User: What surface of the target does this nanobody cover, and how are its mutants judged?

The target is a CheW-like domain-containing protein from Priestia megaterium: MMKILTFYINNKKYGVSIDNIITIEKNDRKITDIPKTNSIIRGVVNVRSRICPVIDLRMYLENEENELNEDKKLILFDINEKNGALLVDNTDNIMDVDTENIEEFESDRVKTKVVNQDNDVFVLIEINDFDDFLEH

The starting nanobody is: EVQLVESGGGLVQAGGSLRLSCAASGFTVSNYPMTWYRQAPGKEREWVAAIFKSGKTRYADSVKGRFTISRDNSKNTVYLQMNSLKPEDTAVYYCNVELRRRSGRLVAYWGQGTQVTVSS

Predicted complex (target, then binder):
């Protein structure tokens, strides 16, 4: 059993394990531009005296920039002593997912994990996939 | 196999224009963000412009109003129109795409680059 935070991007449902999630914040802070080294990084925000790179999950998933309005949410996370923030449209619920209900498939050499449980179908996002984009 | 081939560079006087091309194979350019970077001798590679899946574009402040990124999806090719060129635009220009690999990691692919030299 895994605890999964669900959220939306462009009216599509996704999930992420809560194991590395710190908190959820409104996107009501100015995102500071930085020199681009990777297409999914929209800039940085200062949250609780920490500089967090902002990962644009719409860019990562759909190859298109999300909008930076105040209705969006930032999912703050910590991996390997590095902080980051996922830019999403809105958050939904925390649910328990049986790992046997997670299916893996491959298309165009990309592996995707999908949760199919209790009439809920959504893509599972692996936070550890973003480790290389984070600063110490 | 993913390949990016830049062309159209050359020597031009300040105030002049050049059009760079990036011919792509192994993927469909209209499905991914396509980006131009440049690198001057002794400097780090600098982001210049991008065109996104929707056709929206973004530019570095140093080139806004002078450079235009575009694409021709029928030729699987991305362009960078460079007008009002300045000596500080002198660099090797690279096109770039980032594709998601098996583990979800993004892998960057680069062309060989095309030299742009702007004389005063």
């Amino acid at each position: 059993m895994m605890k999964i935070l669900t959220f939306y991007i462009n009216n599509k449902k996704y999930g992420v394990s809560i194991d590395n999630i710190i908190t959820i914040e409104k996107n009501d802070r100015k995102i500071t531009d930085i020199p681009k080294t990777n297409s999914i990084i929209r800039g940085v925000v200062n949250v609780r005296s920490r500089i967090c790179p902002v990962i644009d999950l719409r860019m990562y998933l759909e190859n298109e920039e999300n909008e930076l309005n105040e209705d969006k949410k930032l999912i703050l996370f910590d991996i390997n002593e590095k902080n980051g923030a996922l830019l999403v449209d809105n958050t939904d619920n925390i649910m328990d997912v049986d790992t046997e209900n997670i299916e893996e498939f491959e298309s165009d050499r990309v592996k995707t994990k999908v949760v199919n449980q209790d009439n809920d179908v959504f893509v599972l996002i692996e936070i550890n996939d973003f480790d290389d984009f984070l600063e110490h | 196999e993913v390949q990016l081939v830049e062309s159209g560079g050359g020597l031009v006087q300040a105030g002049g224009s050049l059009r760079l091309s990036c011919a792509a194979s192994g993927f469909t350019v209209s499905n991914y963000p396509m980006t131009w970077y440049r690198q001057a001798p002794g400097k780090e590679r600098e982001w210049v412009a991008a065109i996104f899946k929707s056709g929206k574009t973004r530019y570095a402040d140093s080139v806004k109003g002078r450079f235009t990124i575009s694409r021709d999806n029928s030729k699987n090719t991305v362009y960078l129109q460079m007008n009002s060129l300045k000596p500080e635009d002198t660099a090797v220009y690279y096109c770039n795409v980032e594709l998601r690999r098996r583990s979800g990691r993004l892998v960057a692919y680069w062309g060989q680059g095309t030299q742009v030299t702007v004389s005063s």

Expert: The modelled site spans two helical stretches, nearby loops and a few strand residues, mixing hydrophobic and charged side chains. All structures and changes in binding come from a model's predictions of each interface, not from measurements. Residues are numbered sequentially along each chain, without an antibody numbering scheme.

User: What does Y32G do in the nanobody's CDR1?

Expert: The starting design has no reliable placement on the target, so Tyr32 has no contacts to describe. The modelled interaction gets weaker. This mutant cannot be placed either, which leaves the drop unexplained, and Tyr32 stays.

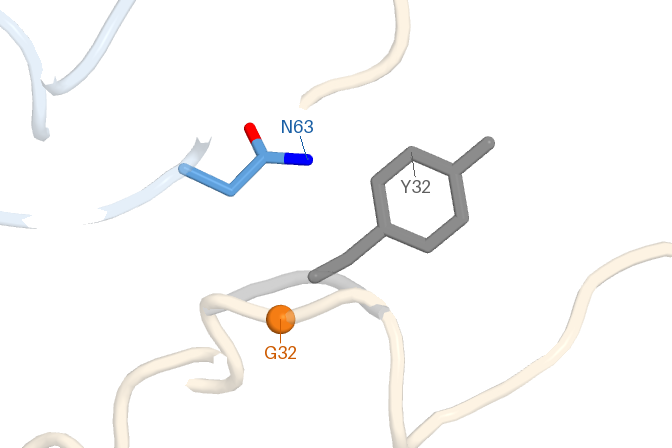
Y32G is shown near target Asn63, with the old side chain gray, the new one orange and target residues blue. The close-ups each come from a single predicted structure, whose polar contacts are dashed; the discussion ignores those that don't recur across predictions.

User: What about E98Y with L106P, both in CDR3?

Expert: Neither Glu98 nor Leu106 has a defined partner beforehand. The modelled interaction becomes far stronger, making this the best design so far. The nanobody now docks, with Tyr98 against target Asn38, Ile40 and Phe133, and Pro106 against target Ile40, Tyr60 and Phe133. Both rings plausibly suit this largely hydrophobic patch, though neither mutation can be credited alone.

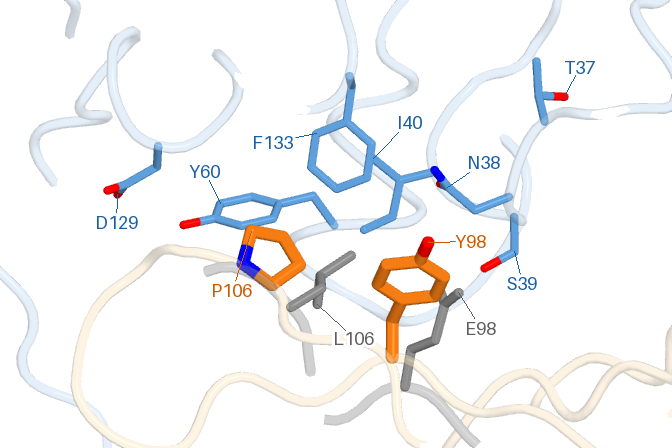
E98Y and L106P are shown with target residues including Asn38, Ile40, Tyr60 and Phe133.

User: Building on that, how do Y32T and R105E fare together?

Expert: Binder Tyr32 rests on target Asn63, while Arg105 in CDR3 lies against target Asp129 and forms a salt bridge with Asp132. The pair greatly weakens the modelled interaction and is dropped. No dependable pose remains. Glutamate probably repels the two aspartates, but losing the aromatic ring could also be responsible.

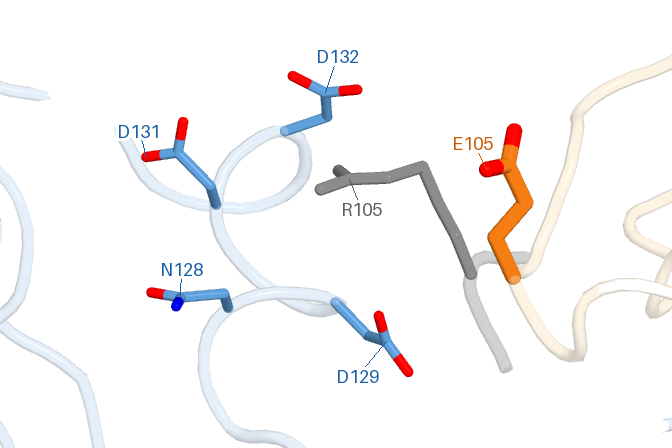
R105E is shown with target Asn128, Asp129, Asp131 and Asp132.

User: And F52P with R102K?

Expert: Phe52 in CDR2 contacts target Met59 and Glu65, and Arg102 in CDR3 shares a backbone hydrogen bond with target Arg109. The modelled interaction is much weaker, so neither mutation is kept. The docking becomes uncertain. Lysine could keep a backbone bond, whereas proline removes an aromatic surface and constrains the loop, so F52P is the likelier cause, though it is not isolated.

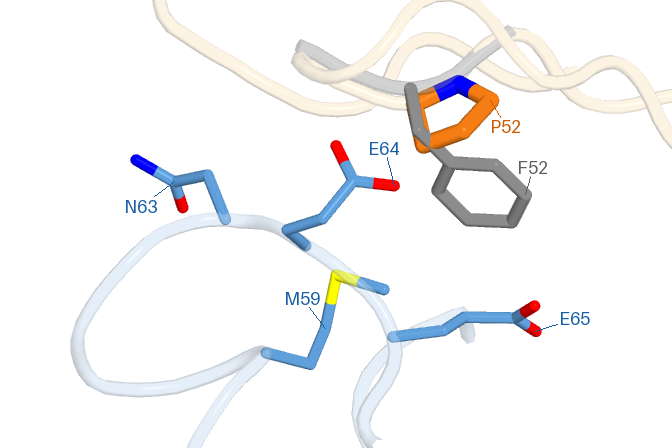
F52P is overlaid on the earlier design's pose, near target Met59, Asn63, Glu64 and Glu65.

User: What happens with P33I in CDR1?

Expert: Pro33 sits against target Met59 and Asn63. The modelled interaction strengthens, and Ile33 joins the best design so far. It keeps both contacts and adds a backbone hydrogen bond to Asn63, plausibly because isoleucine has the backbone NH that proline lacks.

Elsewhere, binder Phe52 reaches target Glu64, while binder Arg102 gains a salt bridge with target Glu106 and moves its backbone bond from Arg109 to Lys111. Binder Arg100 loses a hydrogen bond to target Tyr60, and binder Pro106 leaves target Ile40.

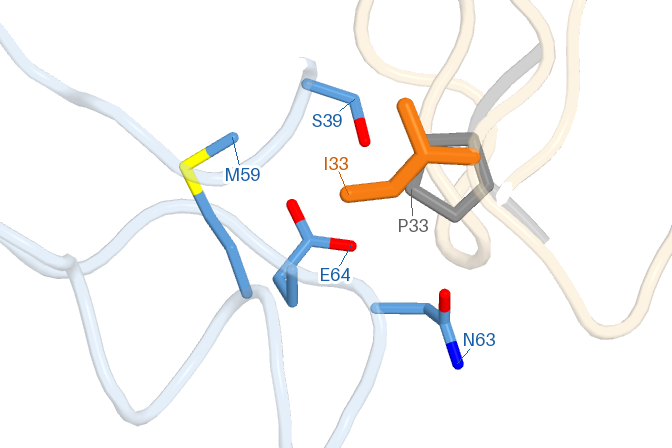
P33I is shown with target Ser39, Met59, Asn63 and Glu64.

User: What does Y32S do next door?

Expert: Binder Tyr32 still leans on target Asn63. With serine, the modelled interaction gets far weaker, so tyrosine remains. The mutant has no convincing placement, suggesting that a small hydroxyl side chain cannot replace the ring's broad surface.

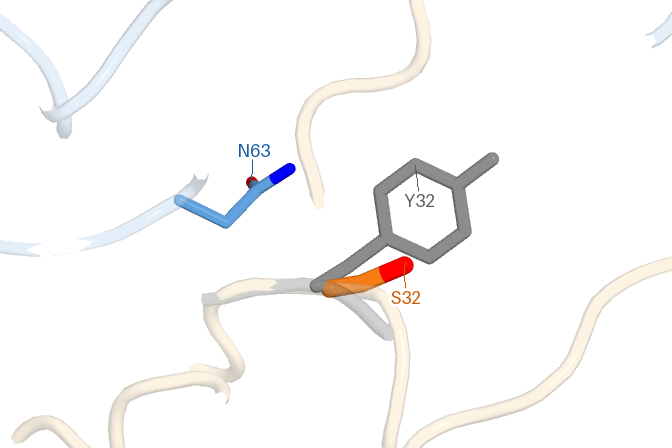
Y32S is overlaid on the earlier design's pose, beside target Asn63.

User: How about P106G in CDR3?

Expert: Pro106 nestles against target Tyr60, Asp129 and Phe133. The mutation weakens the modelled interaction and is set aside. Gly106 only grazes Tyr60. Binder Tyr98 and Arg100 pick up contacts with that same tyrosine, but Tyr98 loses its packing against target Asn38, as does binder Arg102 against target Lys111. Glycine probably leaves the hydrophobic patch underfilled and the loop looser.

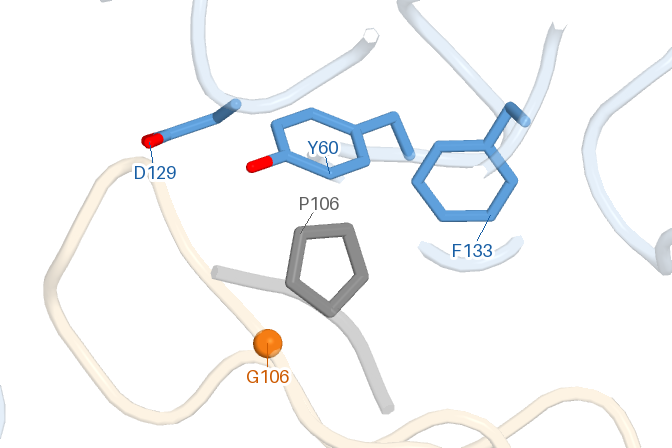
P106G is shown with target Tyr60, Asp129 and Phe133.

User: What comes of the charge reversal R101E?

Expert: Arg101, in CDR3, only brushes target Val110. The modelled interaction gets stronger, and this becomes the best design so far. Glu101 makes the same marginal contact, so direct contacts do not explain the gain. One possibility is that a negative charge steadies this arginine-rich loop.

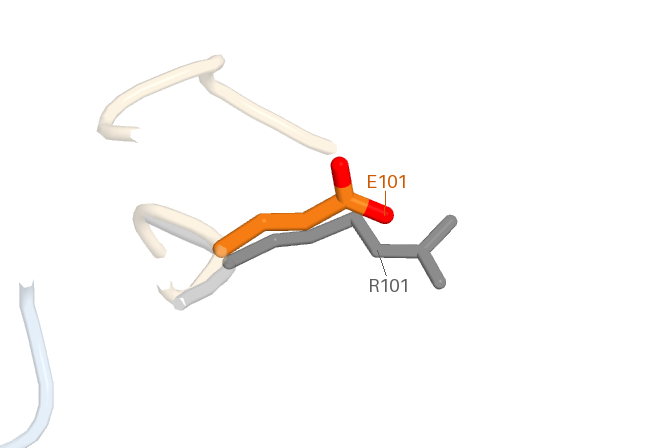
R101E is shown with no target residue close enough to be drawn.

User: And R102G together with A108E, also in CDR3?

Expert: Binder Arg102 forms a salt bridge with target Glu106 and meets Lys111 through packing and a backbone bond. Binder Ala108 has no consistent partner. The modelled interaction is essentially unchanged, and the pair is not adopted.

Gly102 makes backbone bonds to target Arg109 and Lys111, while Glu108 skims target Asn38 and Ser39. Binder Tyr98 trades target Asn38 and Phe133 for Ile40 and a bond to the Met59 backbone, and binder Arg100 bonds to target Tyr60's backbone. These gains may offset the missing salt bridge.

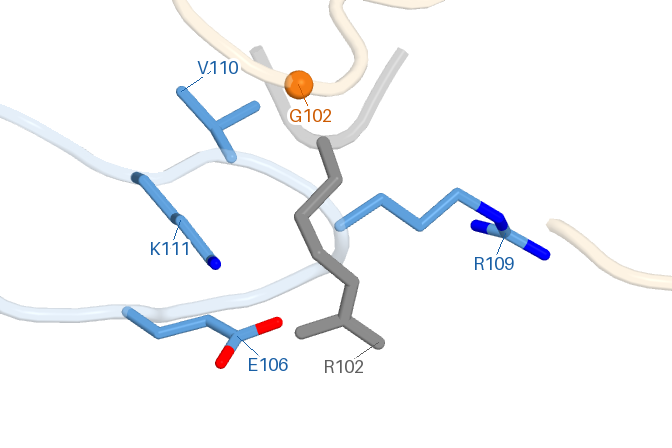
R102G is shown with target Glu106, Arg109, Val110 and Lys111.

User: What about G104A with P106F in the same loop?

Expert: The backbone of Gly104 hydrogen-bonds to target Tyr60, and Pro106 fits against target Tyr60, Asp129, Phe130 and Phe133. The modelled interaction weakens sharply, so both stay as they were. The pose shifts: Ala104 lacks the hydrogen bond, and Phe106 meets target Ile40, Tyr60 and Phe133. Binder Arg102 loses its salt bridge, and binder Arg105 comes off target Asp129. Added bulk at either position may displace the loop.

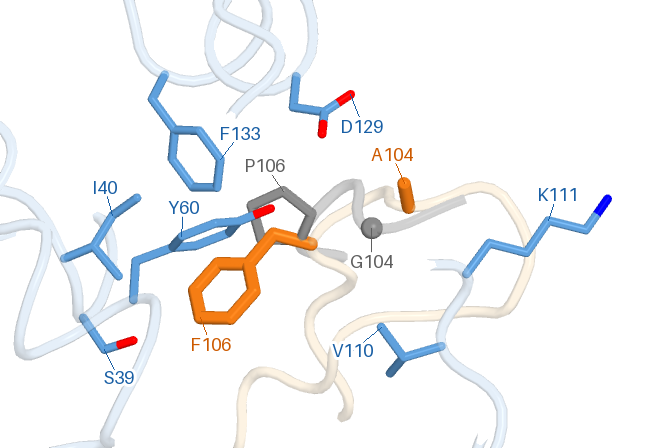
G104A and P106F are shown with target residues including Ile40, Tyr60, Lys111, Asp129 and Phe133.

User: How does K53W in CDR2 turn out?

Expert: Lys53 lies against target Asn63, and their backbones share a hydrogen bond. A far weaker modelled interaction results, and lysine is retained. The mutant has no trustworthy pose, perhaps because tryptophan is too large where the backbones approach so closely.

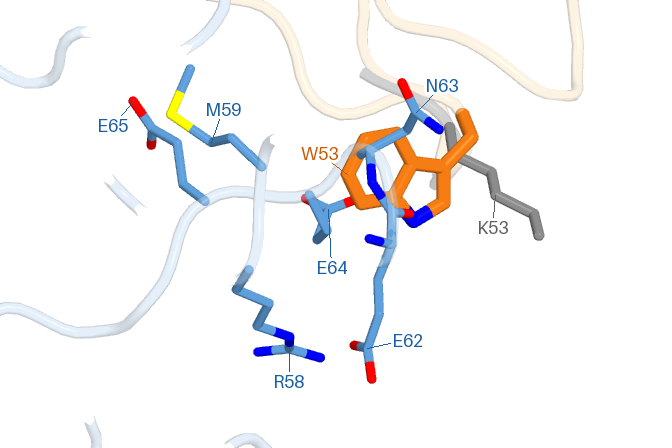
K53W is overlaid on the earlier design's pose, near target residues including Glu62, Asn63 and Glu64.

User: What does E101G do?

Expert: Binder Glu101 makes only glancing contact with target Val110. The modelled interaction gets much weaker, so glutamate stays. Gly101 scarcely reaches target Arg109 and Val110, and binder Arg102 stops packing against target Lys111. That seems too little to explain the loss. Since glycine also does worse than arginine here, extra flexibility in CDR3 is a plausible cause.

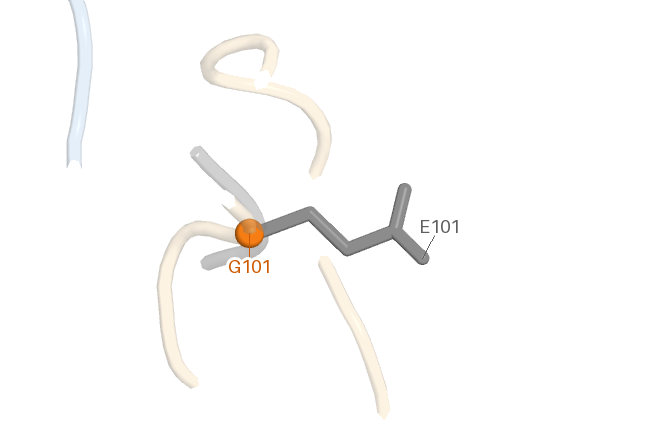
E101G is shown with no target residue near enough to appear.

User: And R58Y in CDR2?

Expert: Binder Arg58 lies along target Glu65 and forms a salt bridge with it. Tyrosine makes the modelled interaction far weaker and is not kept. The nanobody no longer docks reliably, probably because a neutral ring cannot replace the charge pairing.

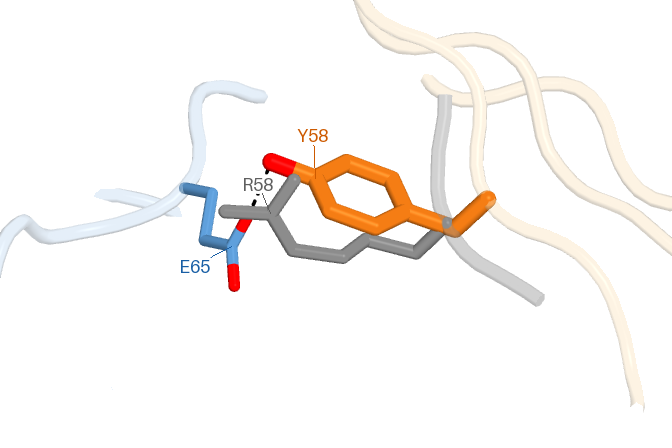
R58Y is shown with target Glu65.

User: What happens when I33L accompanies R102Q?

Expert: Binder Ile33 touches target Ser39, Met59 and Asn63, while binder Arg102 engages target Glu106 and Lys111. The modelled interaction weakens greatly, and both mutations are discarded. Leu33 holds only Asn63, backbone bond included. Gln102 keeps the Lys111 contacts but replaces the salt bridge with a hydrogen bond. Binder Tyr37 and Tyr98 also rearrange their bonds around target Asn38 and Ser39.

An earlier mutant tolerates losing that salt bridge, which casts suspicion on leucine's shape, but the two effects are not separated.

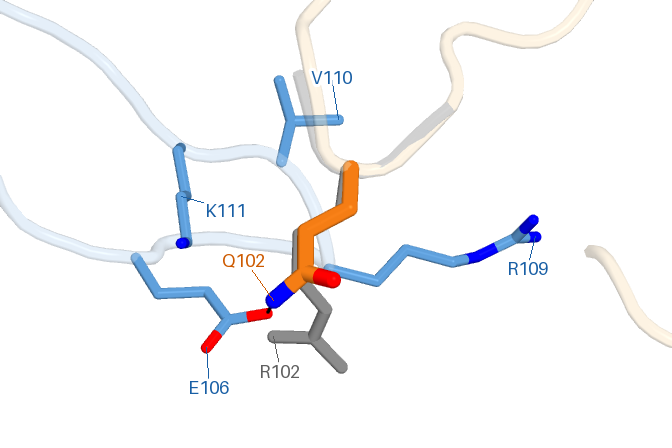
R102Q is shown with target Glu106, Arg109, Val110 and Lys111.

User: How does R100D fare in CDR3?

Expert: Arg100 lies against target Tyr60 and Val110. The modelled interaction is far weaker with aspartate, so arginine remains. No clear pose survives. A short, charged side chain probably cannot cover these neighbors as arginine's long one does.

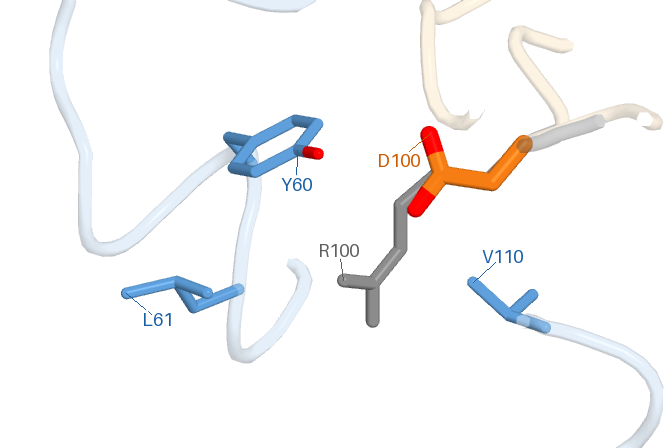
R100D is overlaid on the earlier design's pose, near target Tyr60, Leu61 and Val110.

User: What about Y32F?

Expert: Binder Tyr32 rests against target Asn63. The modelled interaction stays about the same, and tyrosine is kept. Phe32 makes the same contact. Given the losses with glycine and serine, the ring appears to matter and the hydroxyl to be dispensable.

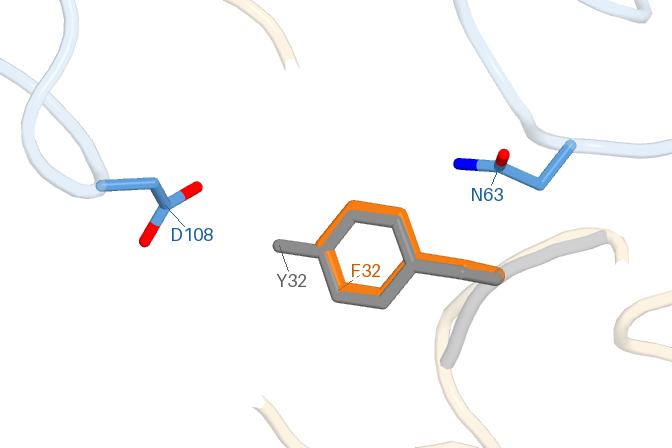
Y32F is shown with target Asn63 and Asp108.

User: Which design is best overall?

Expert: It carries P33I, E98Y, R101E and L106P, with a confidently predicted interface and a far stronger modelled interaction than the start.

Its sequence is: EVQLVESGGGLVQAGGSLRLSCAASGFTVSNYIMTWYRQAPGKEREWVAAIFKSGKTRYADSVKGRFTISRDNSKNTVYLQMNSLKPEDTAVYYCNVYLRERSGRPVAYWGQGTQVTVSS

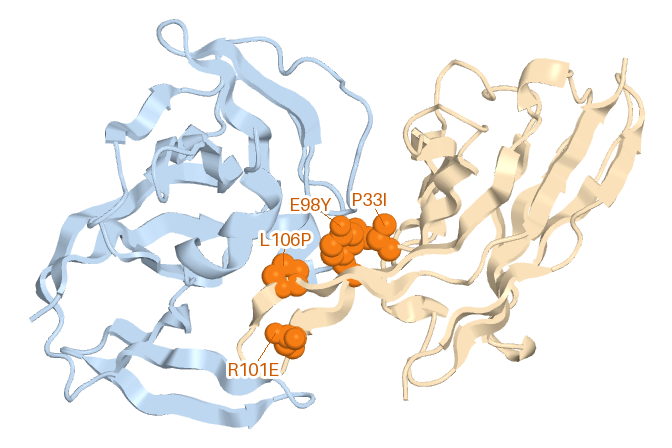
The whole complex is shown with the target pale blue, the binder pale orange and the side chains that differ from the start as orange spheres.

User: What does this target want from a binder?

Expert: The predictions favor CDR1 and CDR2 fitting closely around target Met59 through Glu65. On the binder, that means an aromatic ring at 32, isoleucine with its free backbone NH at 33, Lys53 against target Asn63, and probably phenylalanine at 52. Positive side chains suit target Glu65, which pairs with binder Arg58 and Lys56.

In CDR3, they favor Tyr98, a long side chain at 100 and compact Pro106 around target Tyr60 and Phe133, probably helped by Gly104. Binder Arg105 complements target Asp129 and Asp132, while the salt bridge from binder Arg102 appears replaceable in some settings. Glutamate is preferred at 101 despite hardly touching the target.

The predictions disfavor small residues at binder position 32, tryptophan at 53, tyrosine at 58, aspartate at 100, and glycine at 101 or 106. Proline at 52, leucine at 33, an acid at 105 and extra bulk at 104 or 106 also look risky, though that evidence comes only from paired mutations.